The target is a BadF/BadG/BcrA/BcrD ATPase family protein from Prevotellaceae.

Target sequence: MILIADSGSTKTDWCLCHADGSVTCVVTQGINPFHQDETRISAILAEELIPQLRHTDVRQVFFYGSGCRDEQCTRMHDLLYRAFPHAAEIVVDSDLMGAARALCGHKAGMACILGTGANSCLYDGDAITQNTPPMGYILGDEGSGAVLGKLLVSAIVKGHLSETVKADFYVSTGLTPADIVRKVYREPMPNRFLASLSPFVHRHLADRDIRKLVAENFRSFFRLNLEHYRRKDLCVHAVGSIAYYYREVLEAVALEEGYRMGKIEKSPMERLVAFHREAGER

Starting minibinder: GRKYVLFESFDADGFRAEAEIYRFPNDSDDPDLFNYKAYVSFYDSDGNEFESRDFLGSYMTEDEFLDFIDEVIVDKLFDYIMEVREEE

Here is the predicted structure of the unmutated complex.
């Protein structure tokens, strides 16, 4: 059986791939070996993950997570080996490498993550060769749900949207401007709060000014992040909820900026399953 | 030992989730770390439950566990809202 993980800062998605082609999906807390000690990571694996898998005969483990680089990859590898001692292969790599493998496979391309945050890479079919640093929603993360939420709040507060859209925002969310300032500056995870406004943006996507905000967010992504790669000859692929649910605007902006979009998926996991099954059959 | 119960709710676009959260001691020397179990129920805009799930958390602060539960709730509600909109 093949076990695949896609780990973010707050949660980890796991898929156990059975020989018959079926999958078992499990969610645990996030795993980041840069910030968590051995005891905590071991407890996540032993107490949250393994009981939900119902079997421990895992032959291959592929862990794609944020914070996995250098010595932390080795540390995470060793913890996974202790949890799955019958595994013949354990690979630890970044979440961005997971996206590149899911989207591009063995072909050159650009792989993008557009969800709560944003990231991108130039990929040669085997390795990531360039990565524009995303820098988080305060300094960057253009194209993300967090930046989209930031643009929405600014437009609402500063009077750049119709009275109908503005009224619906305050009524449907129950928020005041003071609540928004508190959630961004005084409460945890302001990036997730801002990204959580995406369903509201999507409800109003027929509004011209709302569609402009979505387009501006994607345009800045192309101009500030992908332009550095100088490879408009390659397809741009994307994964994440923002890429997927706003894909019509994303495709339109890509065309305007001189890019050709390839795959646009909500999650990398299905394509990662296919990628690792193909490799295992060799 | 007596279980700690914290009740949380989340509302988006008329869709909502309610979490019943239990906290348990563990063997950590850190007084801020506990183990958790959450029972989460998800409701559509008409008030009908469309899903329920259980979640575990080991060696977490309360803020960390609530952040985890919030993320899984937001992800699930967003996906469900978008699926409903695409069917319309």
């Amino acid at each position: 059986m093949i076990l695949i993980a896609d780990s973010g800062s707050t949660k980890t998605d796991w898929c156990l791939c059975h020989a018959d082609g079926s999958v078992t999906c499990v969610v645990t807390q996030g795993i980041n070996p840069f910030h968590q000690d051995e005891t905590r990571i071991s407890a996540i694996l032993a107490e949250e993950l393994i009981p939900q898998l119902r079997h421990t005969d895992v032959r291959q483990v592929f862990f794609y997570g944020s914070g996995c680089r250098d010595e932390q990859c080795t540390r995470m590898h060793d913890l996974l080996y202790r949890a799955f001692p019958h595994a013949a292969e354990i690979v630890v790599d970044s979440d961005l490498m997971g996206a590149a493998r899911a989207l591009c496979g063995h072909k050159a391309g650009m792989a993008c993550i557009l969800g709560t945050g944003a990231n991108s890479c130039l990929y040669d079919g085997d390795a990531i060769t360039q990565n524009t640093p995303p820098m988080g929603y305060i300094l960057g993360d253009e194209g993300s749900g967090a930046v989209l939420g930031k643009l929405l709040v600014s437009a609402i507060v500063k009077g750049h949207l119709s009275e109908t859209v503005k009224a619906d925002f305050y009524v449907s969310t129950g928020l005041t401007p003071a609540d928004i300032v508190r959630k961004v500056y005084r409460e945890p995870m302001p990036n997730r709060f801002l990204a959580s406004l995406s369903p509201f943006v999507h409800r109003h996507l027929a509004d011209r000014d709302i569609r402009k905000l979505v387009a501006e967010n994607f345009r800045s992504f192309f101009r500030l992040n992908l332009e550095h790669y100088r490879r408009k000859d390659l397809c741009v692929h994307a994964v994440g909820s923002i890429a997927y649910y706003y894909r019509e605007v994303l495709e339109a902006v890509a065309l305007e900026e001189g890019y050709r979009m390839g795959k646009i998926e909500k999650s990398p996991m299905e394509r990662l399953v296919a990628f690792h099954r193909e490799a295992g059959e060799r | 030992g007596r279980k700690y119960v914290l009740f949380e709710s989340f509302d988006a676009d008329g869709f909502r989730a309610e979490a019943e959260i239990y906290r348990f001691p563990n063997d950590s020397d850190d007084p801020d770390l506990f183990n958790y179990k959450a029972y989460v129920s998800f409701y559509d805009s008409d008030g009908n439950e469309f899903e329920s799930r259980d979640f575990l958390g080991s060696y977490m602060t309360e803020d960390e566990f609530l952040d985890f539960i919030d993320e899984v709730i937001v992800d699930k509600l967003f996906d469900y809202i978008m699926e409903v909109r695409e069917e319309e």

Nothing here was measured: all structures and all effects on binding are a model's predictions.

## Variant 1: positions 60 and 64

The binder mutations M60V and E64G reduce predicted binding relative to the starting design. M60 rests against the target's Q29, whereas the shorter valine only grazes target R40. Glycine at 64 gives up a salt bridge to that arginine and is also a poor helix former. Either loss could be responsible.

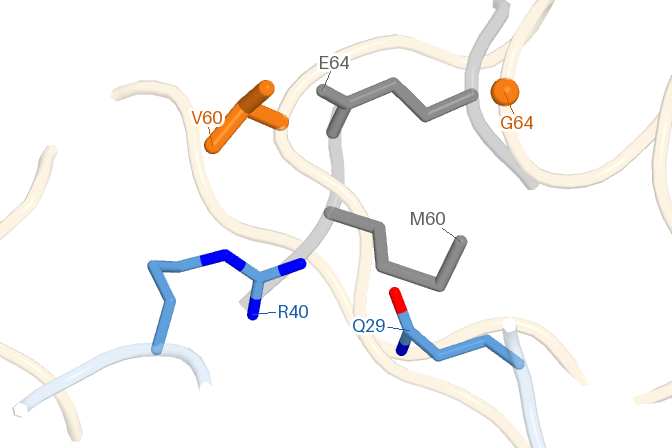
M60V and E64G near target Q29 and R40, with old side chains gray, new ones orange and target residues blue. In every panel, a dashed line is a polar contact in that particular model; some don't hold up in repeat predictions, and the text doesn't count them.

## Variant 2: positions 57 and 86

With G57A and E86R, predicted binding is reduced. Binder position 57 makes little contact either way. The charge reversal at 86 trades a salt bridge with target R247 for a hydrogen bond to target Y244, probably a poor exchange. Binder D75 also loses its salt bridge to target K11.

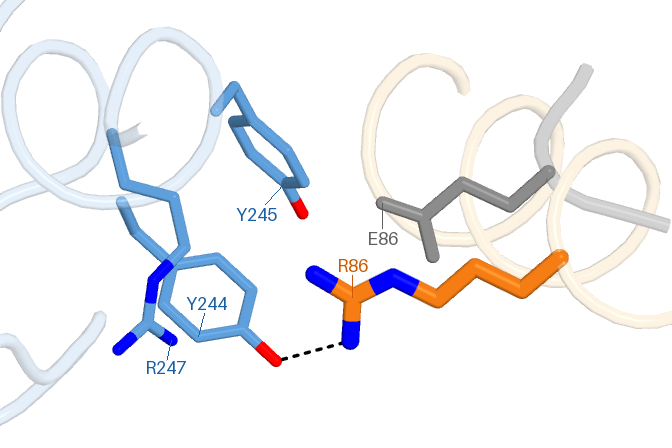
E86R with target Y244, Y245 and R247.

## Variant 3: positions 71, 78 and 79

Combining E71L, F78H and D79Y reduces predicted binding. Leucine keeps the glutamate's packing against target T10, K11 and R192, but cannot hydrogen-bond to T10. Histidine, smaller and more polar than F78, loses target S198, S241 and Y245, while tyrosine at 79 forfeits a salt bridge to target K266. The individual costs cannot be separated.

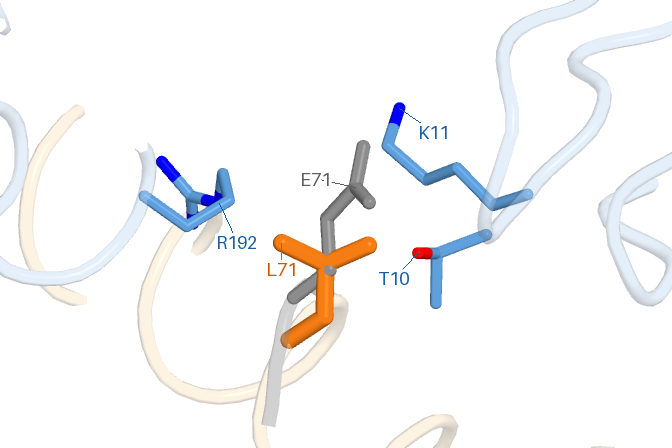
E71L with target T10, K11 and R192.

## Variant 4: positions 10 and 69

F10R and I69L improve predicted binding, and both are carried forward. Neither original residue touches the target consistently, and the new R10 lies near target K183, a like charge. Binder V72 gains packing against target K11, but the contacts offer no clear explanation.

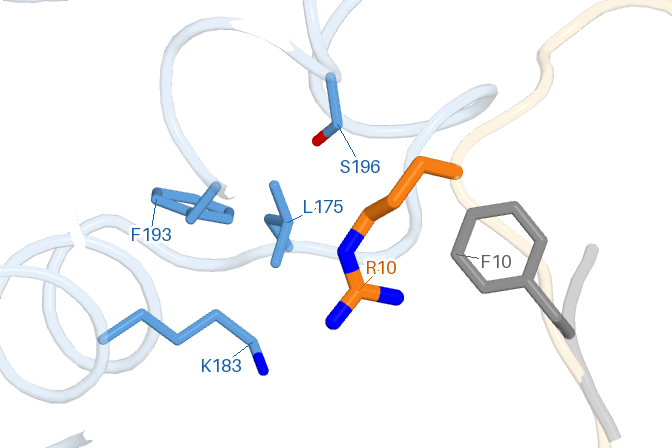
F10R with target L175, K183, F193 and S196, the old binder laid onto the new pose.

## Variant 5: positions 11 and 58

Predicted binding is reduced by D11A and S58N, compared with the best design so far. Alanine removes a faint contact with target S172. At binder position 58, asparagine preserves the backbone hydrogen bonds to target Q29 and E48 but loses serine's hydrogen bond and packing with target E47, perhaps the greater cost.

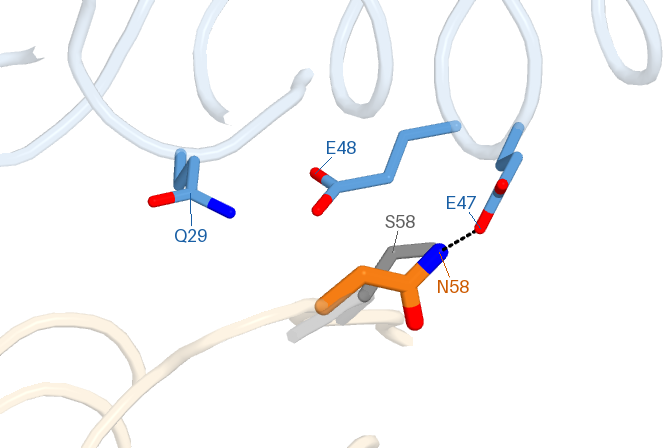
S58N with target Q29, E47 and E48.

## Variant 6: positions 12, 56, 64 and 71

A12G, L56S, E64D and E71D sharply reduce predicted binding. Binder positions 12 and 56 have little contact to lose, but both shortened acids seem to fall short. D64 no longer forms the salt bridge to target R40, and D71 loses target K11, R192 and the hydrogen bond to T10. Keeping a charge evidently does not guarantee keeping its partner.

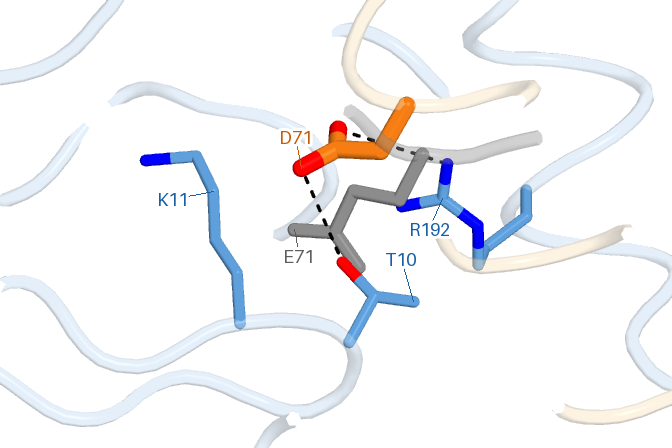
E71D with target T10, K11 and R192.

## Variant 7: positions 71, 75, 78 and 85

For E71D, D75Y, F78M and R85Y, predicted binding is reduced. Here the binder's D71 hydrogen-bonds to target T10 and pairs with R192, though it loses K11, which Y75 only brushes. Methionine covers less of the target than the F78 ring does. Tyrosine at 85 hydrogen-bonds to target R203 but drops arginine's bonds to H202 and the P199 backbone.

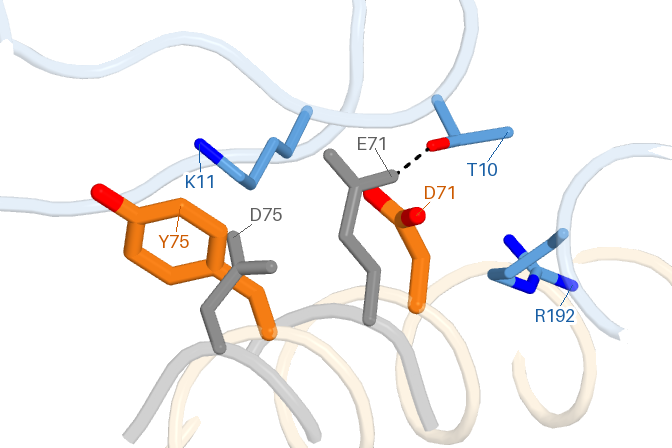
E71D and D75Y with target T10, K11 and R192.

## Variant 8: positions 13, 83 and 85

D13E, E83D and R85Q leave predicted binding essentially unchanged and are not adopted. Glutamine retains the hydrogen bonds to target H202 and the P199 backbone without placing a positive charge beside target R203. Binder D83 gains a hydrogen bond to target Y245, but position 13 loses its salt bridge to R203. Gains and losses may cancel.

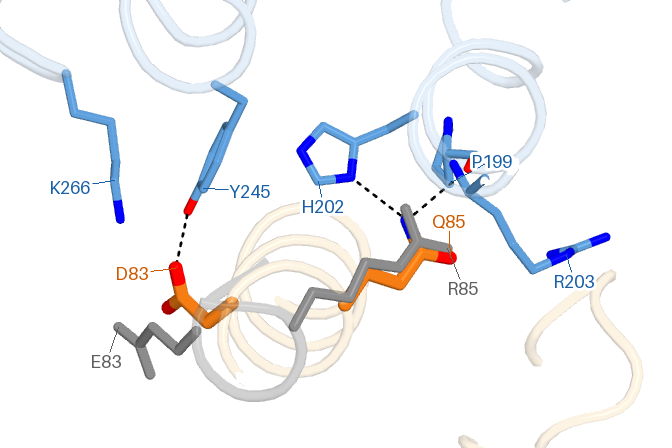
R85Q and E83D with target P199, H202, R203, Y245 and K266.

## Variant 9: positions 5, 59 and 71

Together, V5I, Y59N and E71D reduce predicted binding. Binder position 5 stays clear of the target, and asparagine largely gives up the packing of Y59 against target A43. D71 touches only target T10. Every variant with aspartate here loses this position's contact with target K11, suggesting that the side chain is too short.

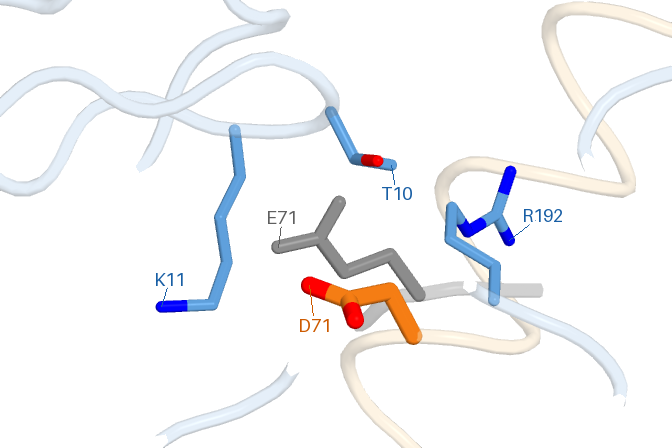
E71D with target T10, K11 and R192.

## Variant 10: positions 10, 58 and 86

Predicted binding is reduced when R10V, S58K and E86M are combined. The binder's new valine meets target S196. Lysine might seem suited to the target's acidic E47 and E48, yet it forms no salt bridge and loses serine's hydrogen bond to E47. Methionine at 86 leans on target Y245 at the cost of the R247 salt bridge.

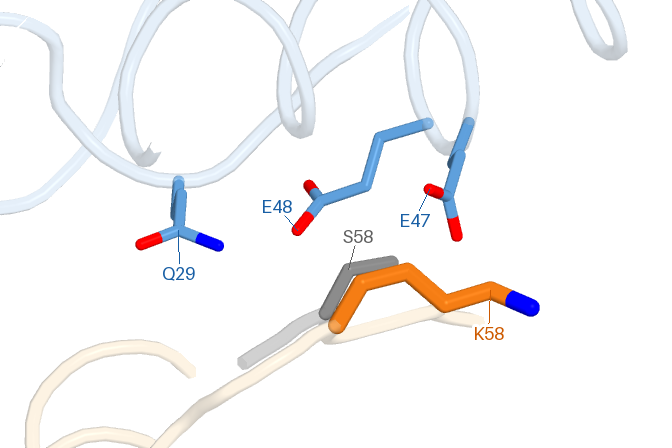
S58K with target Q29, E47 and E48.

## Variant 11: positions 67, 70 and 82

D67S, D70G and M82G greatly reduce predicted binding. The complex is too uncertain for its new contacts to be read. Beforehand, both binder aspartates form salt bridges with target R192, and M82 nestles against target P199, H202 and Y245. Removing these side chains probably weakens two separate patches, and the glycines may also loosen the binder's helix.

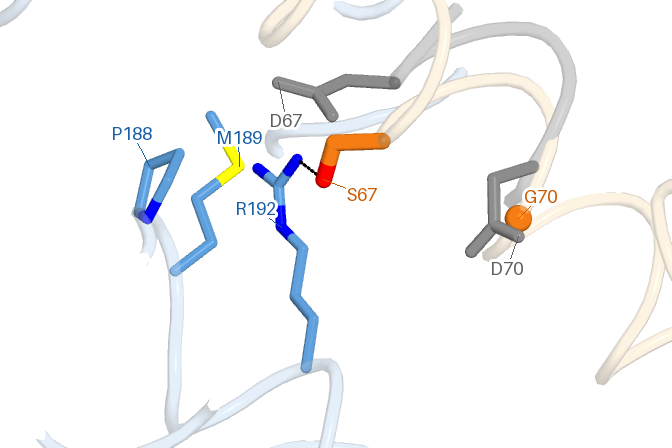
D67S and D70G with target P188, M189 and R192.

## Variant 12: positions 13, 27, 58 and 85

With D13E, D27G, S58I and R85Q, predicted binding is improved, and this becomes the best design so far. Binder E13 now holds the salt bridge to target R203 and touches P199, while Q85 keeps its hydrogen bonds without the like-charge repulsion. G27 makes no lasting contact.

Isoleucine, a branched residue well suited to strands, lies against target E47 and E48 without serine's hydrogen bond to E47, so that bond appears dispensable. Because D13E and R85Q also occur in variant 8, S58I is a plausible contributor, although D27G and the retention of E83 could matter too.

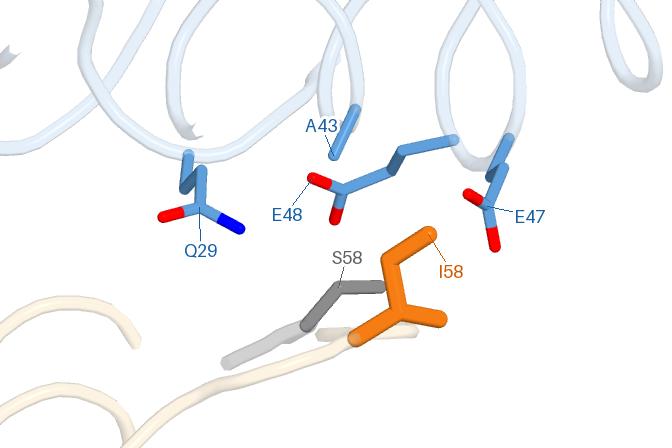
S58I with target Q29, A43, E47 and E48.

## Variant 13: positions 12, 59 and 71

A12L, Y59L and E71I improve predicted binding, and all are kept. Binder L12 just reaches target S196, and L59 gains packing and a backbone hydrogen bond with target R40. I71 sits against target T10, K11, M189 and R192, with a backbone hydrogen bond to R192. That arginine's salt bridges shift from binder D67 and D70 to D75.

Long lysine and arginine side chains offer nonpolar surface, which may explain why isoleucine fits. Leucine in variant 3 does not reach M189, but its different companion mutations prevent a clean comparison.

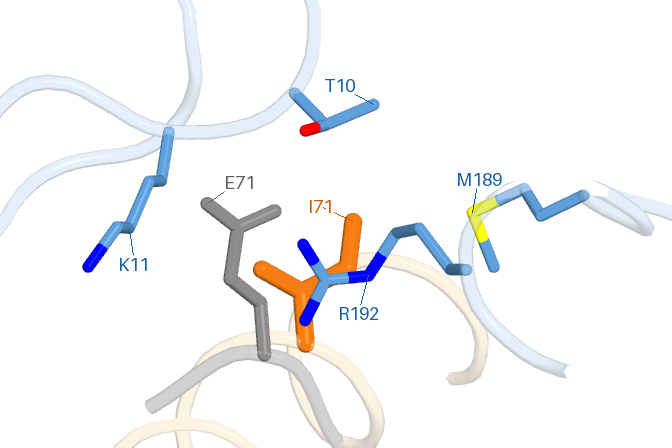
E71I with target T10, K11, M189 and R192.

## Variant 14: positions 35, 58, 68 and 79

N35K, I58W, F68S and D79W leave predicted binding much reduced. Serine removes the ring that spans target K11, V27, T28 and Q29, a likely major cost. Bulky W58 loses target A43 and the backbone hydrogen bonds to Q29 and E48, and K35 loses a faint contact with target E47. New packing from W79 against target S241, Y245 and K266 does not compensate.

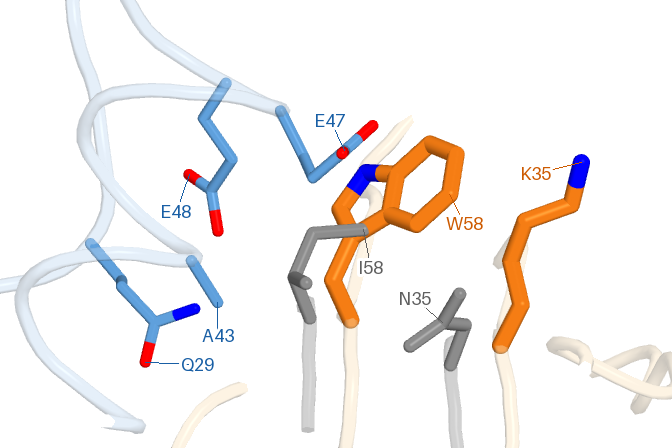
I58W and N35K with target Q29, A43, E47 and E48.

## Variant 15: positions 13, 56, 78 and 79

Predicted binding is reduced with E13D, L56M, F78Q and D79N. Binder D13 keeps the salt bridge to target R203 but loses F200. M56 behaves like leucine, and N79 gains a backbone hydrogen bond to target Y245. Glutamine at 78 bonds to the target's A195 backbone but loses S198 and S241, as histidine and methionine do. Phenylalanine's broad ring seems to fit best, although it is never changed alone.

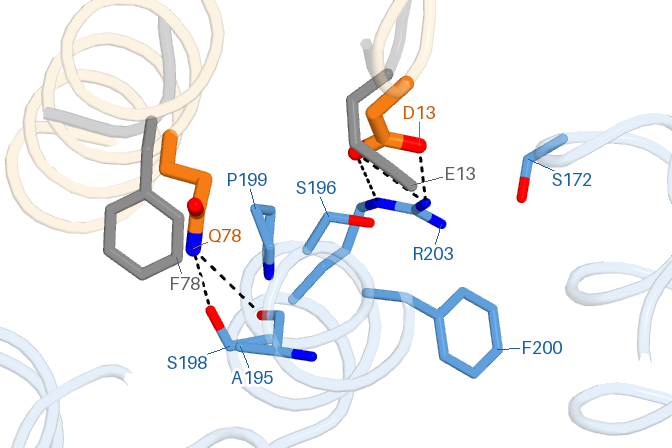
F78Q and E13D with target S172, A195, S196, S198, P199, F200 and R203.

## Variant 16: positions 10, 74 and 85

R10T, V74W and Q85L reduce predicted binding. Threonine loses only a glancing contact with target S196, and tryptophan adds packing against target R192, A195 and S196. Leucine cannot make glutamine's hydrogen bonds to target H202 and the P199 backbone, and binder E86 also loses H202. These polar contacts may be worth more than the added bulk.

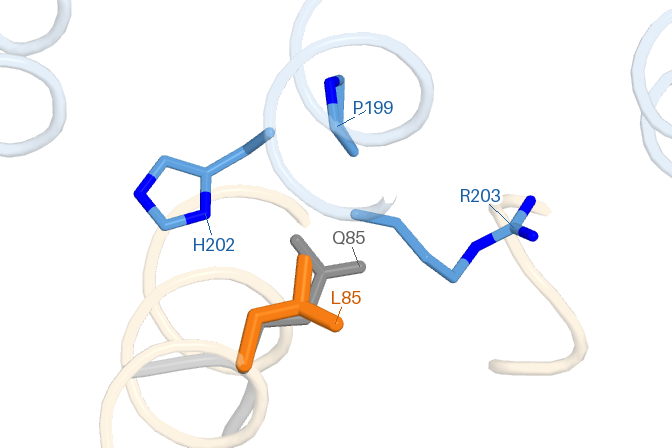
Q85L with target P199, H202 and R203.

## What the target wants

The best design overall is variant 13, whose predicted binding is greatly improved over the start, with a confidently modelled interface.

Final sequence: GRKYVLFESRDLEGFRAEAEIYRFPNGSDDPDLFNYKAYVSFYDSDGNEFESRDFLGILMTEDEFLDFLDIVIVDKLFDYIMEVQEEE

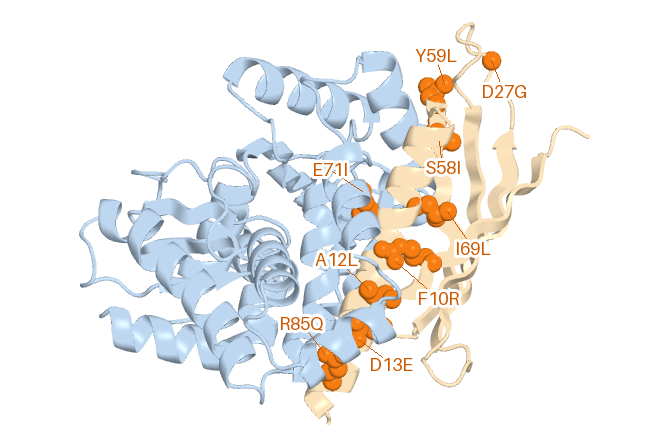
The final complex, with the target pale blue, the binder pale orange and side chains that differ from the start as orange spheres.

Since mutations always come in groups, each preference is an inference. The predictions favor a binder helix with nonpolar anchors: F68 against target K11 and V27 through Q29, I71 between target T10, K11, M189 and R192, and F78 and M82 around target P199. On the adjoining binder strand they favor I58, L59 and M60, with backbone hydrogen bonds to target Q29, R40 and E48.

Around these anchors, the predictions favor acids that reach the target's basic residues: binder E13 to R203, E64 to R40, D75 to K11 and R192, E83 to K266, and E86 to R247. Binder position 85 appears best served by a neutral hydrogen-bonding side chain such as glutamine, facing target H202 and the P199 backbone.

The predictions argue against replacing the phenylalanines at binder positions 68 and 78, shortening 64 or 71 to aspartate, removing the acid at 86, crowding 58 with tryptophan, or putting glycine into the binding helix.